# Side-chain replacements in a minibinder against a DUF4065 domain-containing protein

The binder covered a patch of helices and loops on a DUF4065 domain-containing protein from Enterobacterales, where aromatic side chains lay among histidines, an arginine and a lysine. The 85-residue minibinder met this surface mainly through helices 2 and 3. Nothing was measured experimentally; all structures and binding effects were computed.

Target sequence: MYSSEQLANKFIELGISTGNLITPMQAQKLTYIAHGISLGHSGIKLLDEPVCAWRYGPVIPSLYHALKHHGSEGIHRPVPDSAFFFAPPPELEEYANNVVNLVHKTYARYSGQTLSEFTHRTGTPWQRTYAAGESIIDDQLIKDYYQRLMAKDPACIGL

Starting binder sequence: MDKIELIKEKLREADFLSEEEKENALEQIDQYVEYLKKNNEKVPAIDIIDMLDDESEFFSGESQKKLQKFLKELKKIFEELEEEQ

Predicted structure:
Amino acid sequence: MYSSEQLANKFIELGISTGNLITPMQAQKLTYIAHGISLGHSGIKLLDEPVCAWRYGPVIPSLYHALKHHGSEGIHRPVPDSAFFFAPPPELEEYANNVVNLVHKTYARYSGQTLSEFTHRTGTPWQRTYAAGESIIDDQLIKDYYQRLMAKDPACIGL
Amino acid sequence: MDKIELIKEKLREADFLSEEEKENALEQIDQYVEYLKKNNEKVPAIDIIDMLDDESEFFSGESQKKLQKFLKELKKIFEELEEEQ
């Protein structure tokens, strides 16, 4: 399992390397989608943090807090750690890297608003949690949803 | 009235937002403030303004532009208040 910042930094690095910077909202939703696809495809939990059902969709609050100062602008560099020593983040294992690359290839072309719409329409894990008045989205709801999504649209797997 | 309540009151007074847009923005503020309090974080007014700017994409095109302008003006007001201690 990984922190939300470890996963998001890989998306940020891909945005930088492709010349298509991602916004804080994109980083938030791509990280959530990666966690969902991993759960649905392999039953493997990528995030070590809760996903919350906030008004505008699923949110990982620590990541939201870390990225808020960018506003709606593209992110030019990874989230810095507390030390100036730039230790390379612990390498994502090959599986996690493959999931991040797949999600970036499939979903990074969408705006943060569009990604938000994908993740909080009727029938999503967010909508069910939010309608029940609960604050934390159960990983089992996420797993079940992404299993069904991939069964209906194999292209979202990109494998 | 603390700075967070001042931001909320300014949002309630914003004629360019629909009542649904106001209610959604106020709810999101409360969710973020709850997170910060649970984690013993301070709740600076600037952080709320930055949050609303990040969330501006959920607003209709005209409301989005007016909100972004409003947030810039509000940020300047809080910076000026700090200078007039």

Each mutant was built from, and compared with, the best design so far, termed the template.

## 1. Y32->T and D54->W

Binder Y32, in helix 2, lay against target W54, Y64, H65 and K68 and hydrogen-bonded to H65; binder D54, in helix 3, touched target G71. The pair reduced predicted affinity and was discarded. No reliable pose emerged, and either the lost ring or the added bulk could have been responsible.

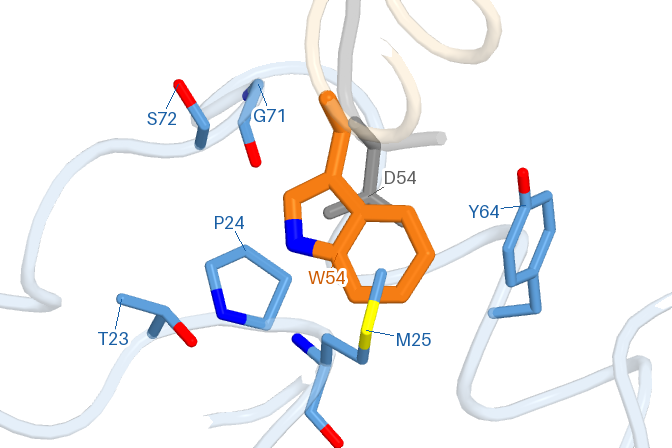
D54->W overlaid on the template pose near target P24, M25, Y64 and G71, with the old side chain gray, the new orange and target residues blue. In every panel, a dashed line is a polar contact in that particular model; only those that persist from model to model count as bonds in the text.

## 2. D47->V

Binder D47, in helix 3, formed a salt bridge with target K68. The computed effect of valine was unfavorable, so D47 stayed. The mutant could not be placed confidently, plausibly because valine cannot pair with the lysine's charge.

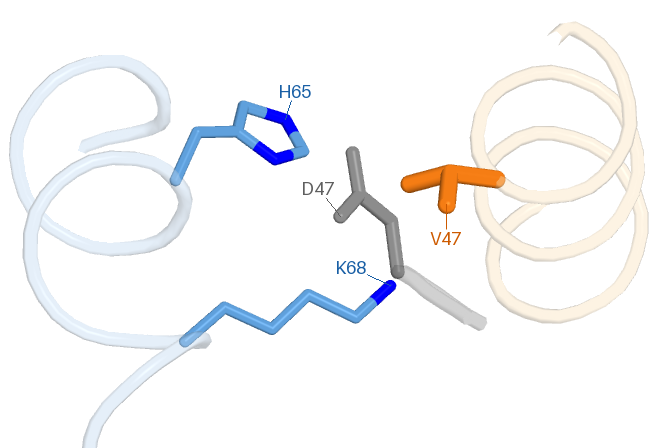
D47->V beside target H65 and K68.

## 3. D50->E and E57->G

In binder helix 3, D50 rested on target H69, while E57 only grazed target M25, S72, G112 and Q113. Predicted binding hardly changed, and the template was kept. E50 preserved the H69 contact and the G57 backbone hydrogen-bonded to target Q113, perhaps offsetting a bond lost between binder D53 and target S72.

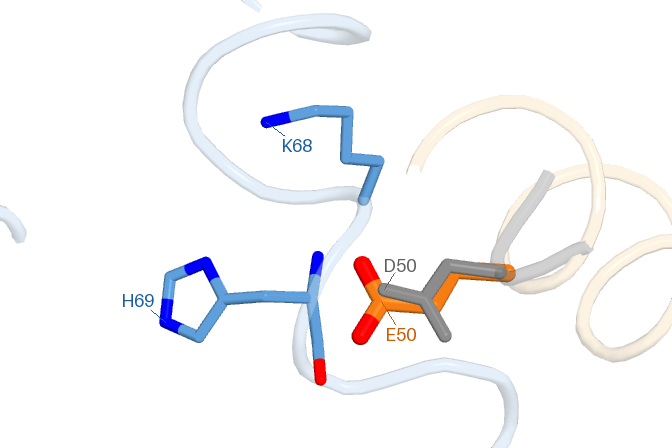
D50->E beside target K68 and H69.

## 4. D47->W

Tryptophan replaced the binder aspartate that paired with target K68. The prediction placed this mutant below the template, and it was dropped. Its pose was uncertain, but the setback with both small and large hydrophobic residues suggested that the charge mattered.

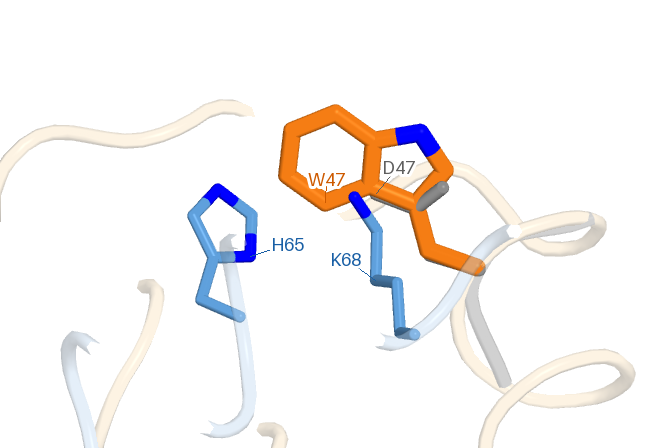
D47->W overlaid on the template pose near target H65 and K68.

## 5. E21->M and Y35->S

In binder helix 2, E21 brushed target Y56, and Y35 lay against target W54, P61 and H65. The pair amounted to a predicted loss and was set aside. No dependable pose was obtained; removal of the ring seemed the likelier cause, although neither replacement was isolated.

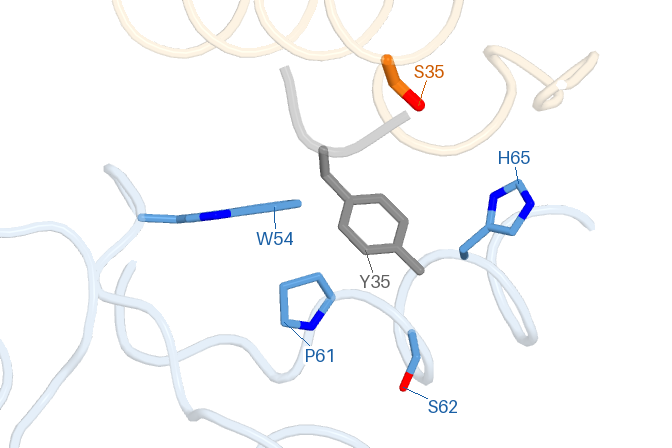
Y35->S overlaid on the template pose near target W54, P61, S62 and H65.

## 6. Y32->H

Histidine replaced the binder tyrosine seated among target W54, Y64, H65 and K68. The replacement lowered expected affinity, and Y32 was retained. The binding geometry was unresolved, but a smaller, more polar ring may have filled this site less well.

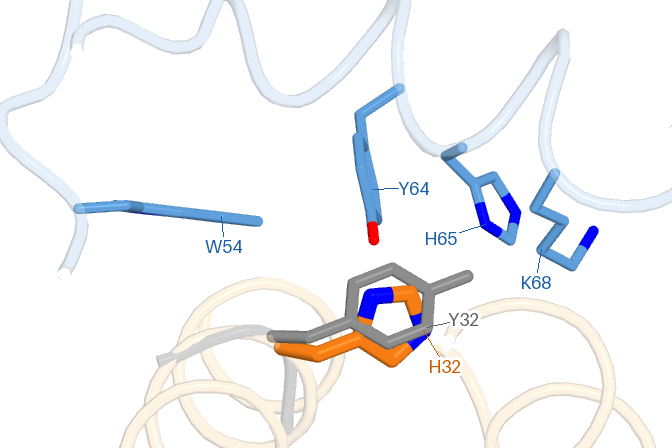
Y32->H overlaid on the template pose among target W54, Y64, H65 and K68.

## 7. L36->N

Binder L36, in helix 2, leaned on target H65. Asparagine had an unfavorable modelled effect and was not kept. No trustworthy pose resulted; a polar amide was possibly a poor substitute for leucine against the histidine ring.

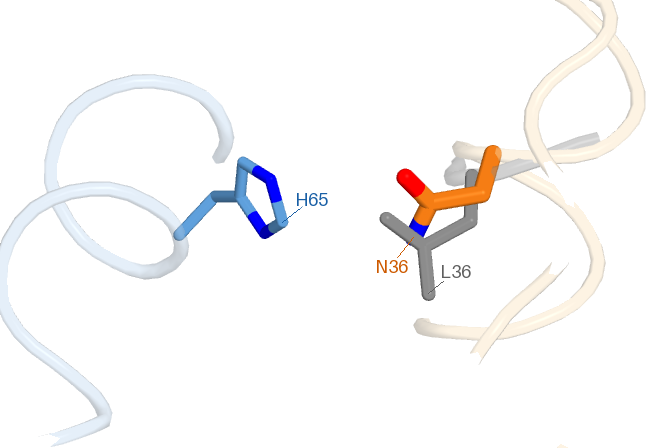
L36->N overlaid on the template pose beside target H65.

## 8. Y35->R and E55->D

Binder Y35 touched target W54, P61 and H65, while binder E55, in helix 3, contacted target Y56 and hydrogen-bonded to Y64. Together the replacements hurt predicted binding, leaving the template unchanged. The complex was poorly defined, and the effects of losing a ring and shortening an acid could not be separated.

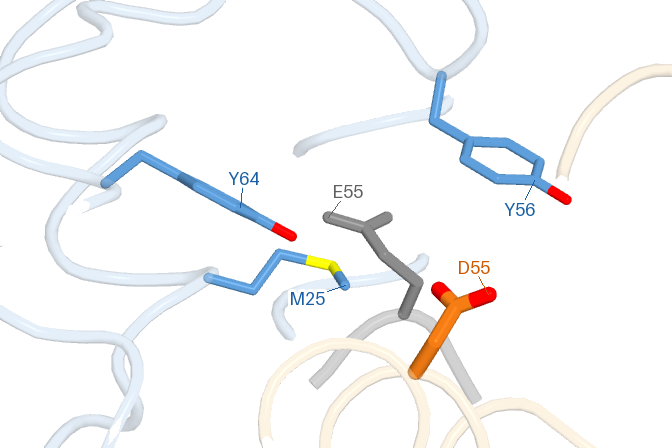
E55->D overlaid on the template pose near target M25, Y56 and Y64.

## 9. E55->N

A shorter, neutral amide replaced the binder glutamate that met target Y56 and Y64. The prediction put this mutant far above the template, which it succeeded. N55 still touched Y56 but lacked the bond to Y64; binder Y32 also lost its packing against target H65, and binder D53 its bond to target S72. These losses did not explain the gain. One possibility was that a carboxylate had been costly to shield from water beside the aromatic rings.

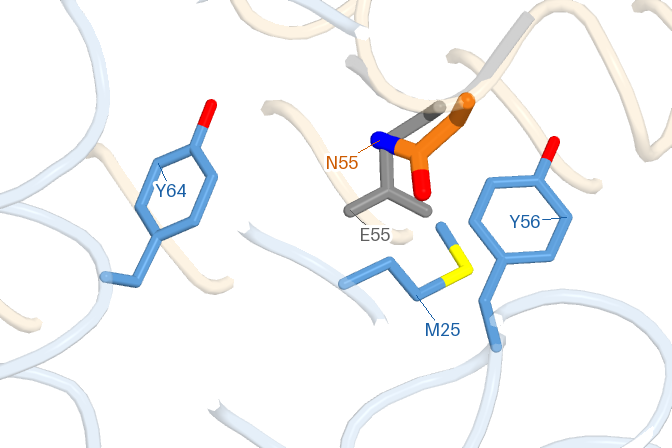
E55->N beside target M25, Y56 and Y64.

## 10. N24->D and D54->M

Binder N24, in helix 2, touched target R55 and Y56, hydrogen-bonding to R55. Binder D54 now contacted target Y64 and G71, hydrogen-bonding to Y64. The pair was a heavy predicted loss and was rejected. D24 formed a salt bridge with R55, and M54 reached target P24, Y64, K68 and G71. However, helix 2 lost contacts with target W54, Y56 and Y130, which may have outweighed the additions.

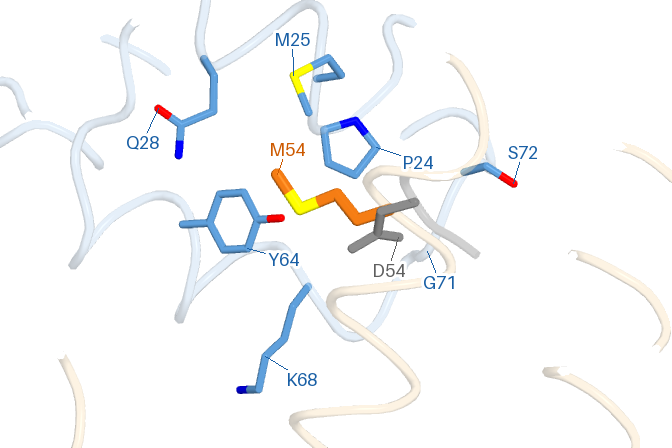
D54->M among target P24, M25, Y64, K68 and G71.

## 11. Y35->W and M51->G

In this template, binder Y35 touched target P61, and binder M51, in helix 3, lay against target W54 and Y64. The replacements sharply reduced predicted affinity and were not adopted. No convincing pose was found. Glycine removes side-chain packing and tends to destabilize helices, making it a plausible but unproven cause.

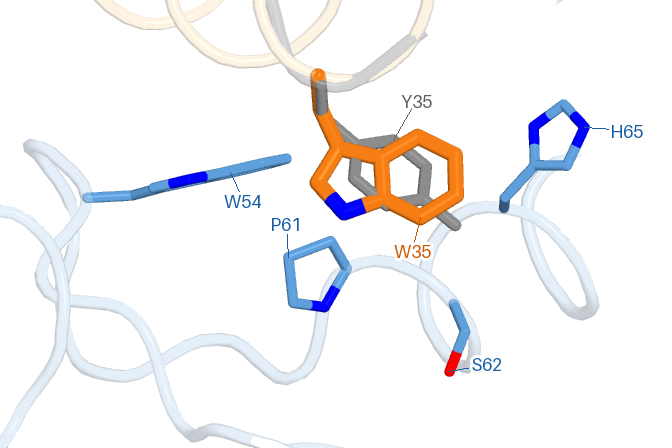
Y35->W overlaid on the template pose near target W54, P61, S62 and H65.

## 12. N24->D

Binder N24, which contacted target R55 and Y56, was replaced alone. The computed effect was unfavorable, so asparagine remained. D24 kept both contacts and made a salt bridge with R55, but binder A25 and Q28 lost hydrogen bonds to target Y56. The charge pair apparently did not repay this disturbance.

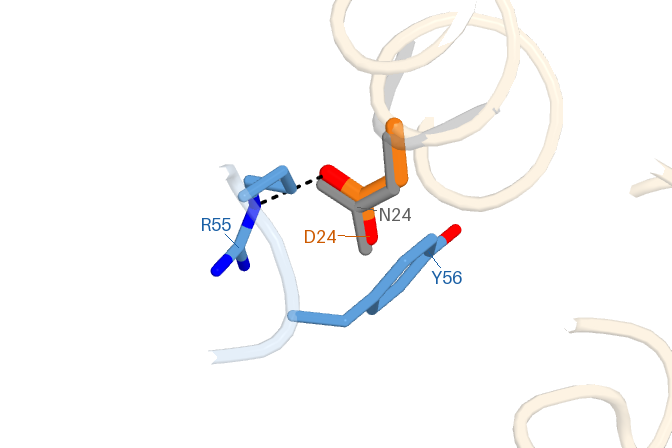
N24->D beside target R55 and Y56.

## 13. N24->D and M51->G

Binder N24 met target R55 and Y56, and binder M51 met target W54 and Y64. The double mutant was predicted to fall far below the template and was discarded. Its placement was uncertain. Because N24->D alone had cost less, losing the methionine probably added to the damage.

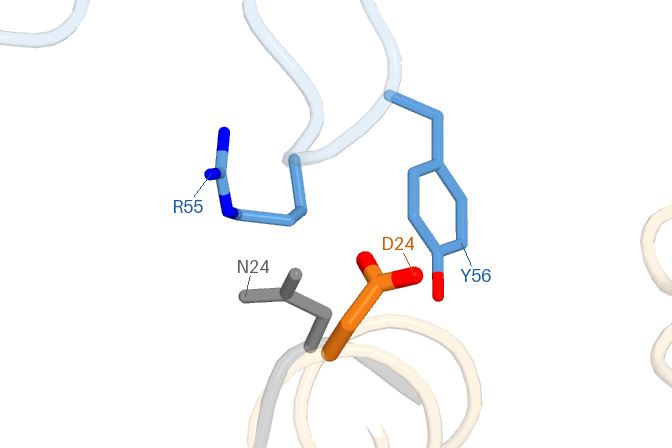
N24->D overlaid on the template pose near target R55 and Y56.

## 14. Y35->W and D54->M

Binder Y35 rested on target P61, and binder D54 on target Y64 and G71. This pair was a predicted gain and became the template. W35 spanned target W54, P61, S62 and H65, while M54 settled among target P24, M25, Y64, L67, K68 and G71. Broader nonpolar packing was the likely benefit. Neither replacement could be credited alone, and each had appeared in a much poorer mutant with a different partner.

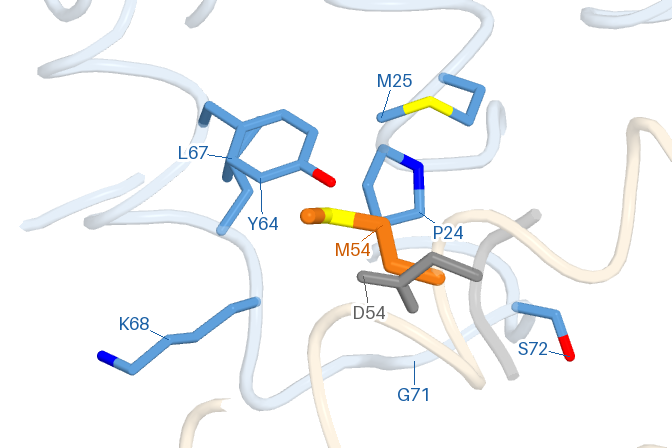
D54->M among target P24, M25, Y64, L67, K68 and G71.

## 15. Q28->S and E41->K

Binder Q28, in helix 2, touched target W54 and Y56 and hydrogen-bonded to Y64 and the backbone of R55 and Y56. Binder E41, in a loop, scarcely reached target H65. The replacements enhanced predicted affinity and were kept. S28 retained only the Y56 contact, and K41 lay against H65. Binder Q31 and Y32 gained packing against target R55 and K68, respectively, although other polar links to R55 and Y56 disappeared. Serine may have let the helix resettle, but the contacts gave no clear explanation, and neither replacement was tested alone.

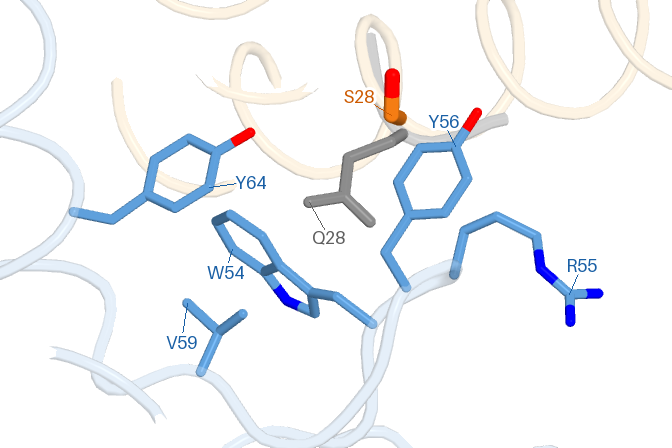
Q28->S near target W54, R55, Y56 and Y64.

## What the predictions favored

The best design carried Q28->S, Y35->W, E41->K, D54->M and E55->N. Its interface was confidently modelled, and its predicted binding far surpassed that of the starting design.

Final binder sequence: MDKIELIKEKLREADFLSEEEKENALESIDQYVEWLKKNNKKVPAIDIIDMLDMNSEFFSGESQKKLQKFLKELKKIFEELEEEQ

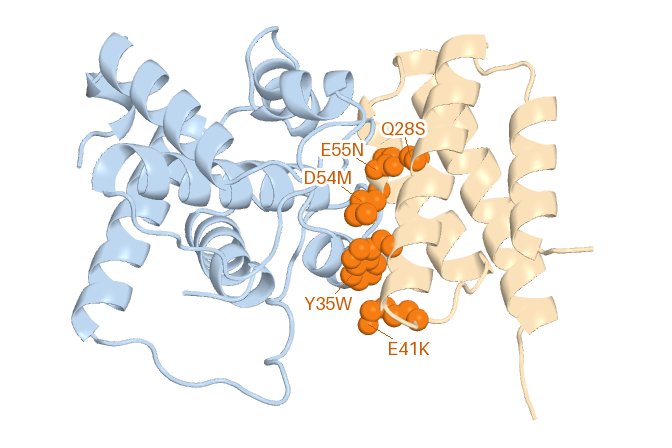
The final complex, with the target pale blue, the binder pale orange and side chains differing from the start as orange spheres.

The predictions favored large aromatics at binder positions 32 and 35, against target W54 and H65, supported by leucine at 36 and methionine at 51. They preferred an acid at binder position 47, opposite target K68, but neutral amides at 24 and 55, beside target Y56; E55->N gave the largest predicted gain. Binder W35 with M54, and S28 with K41, were supported only as pairs.

The predictions argued against hydrophobic residues at binder position 47, smaller or more polar residues at 32 and 36, glycine at 51 and, less certainly, nonaromatic residues at 35. They also disfavored aspartate at 24, despite its salt bridge with target R55.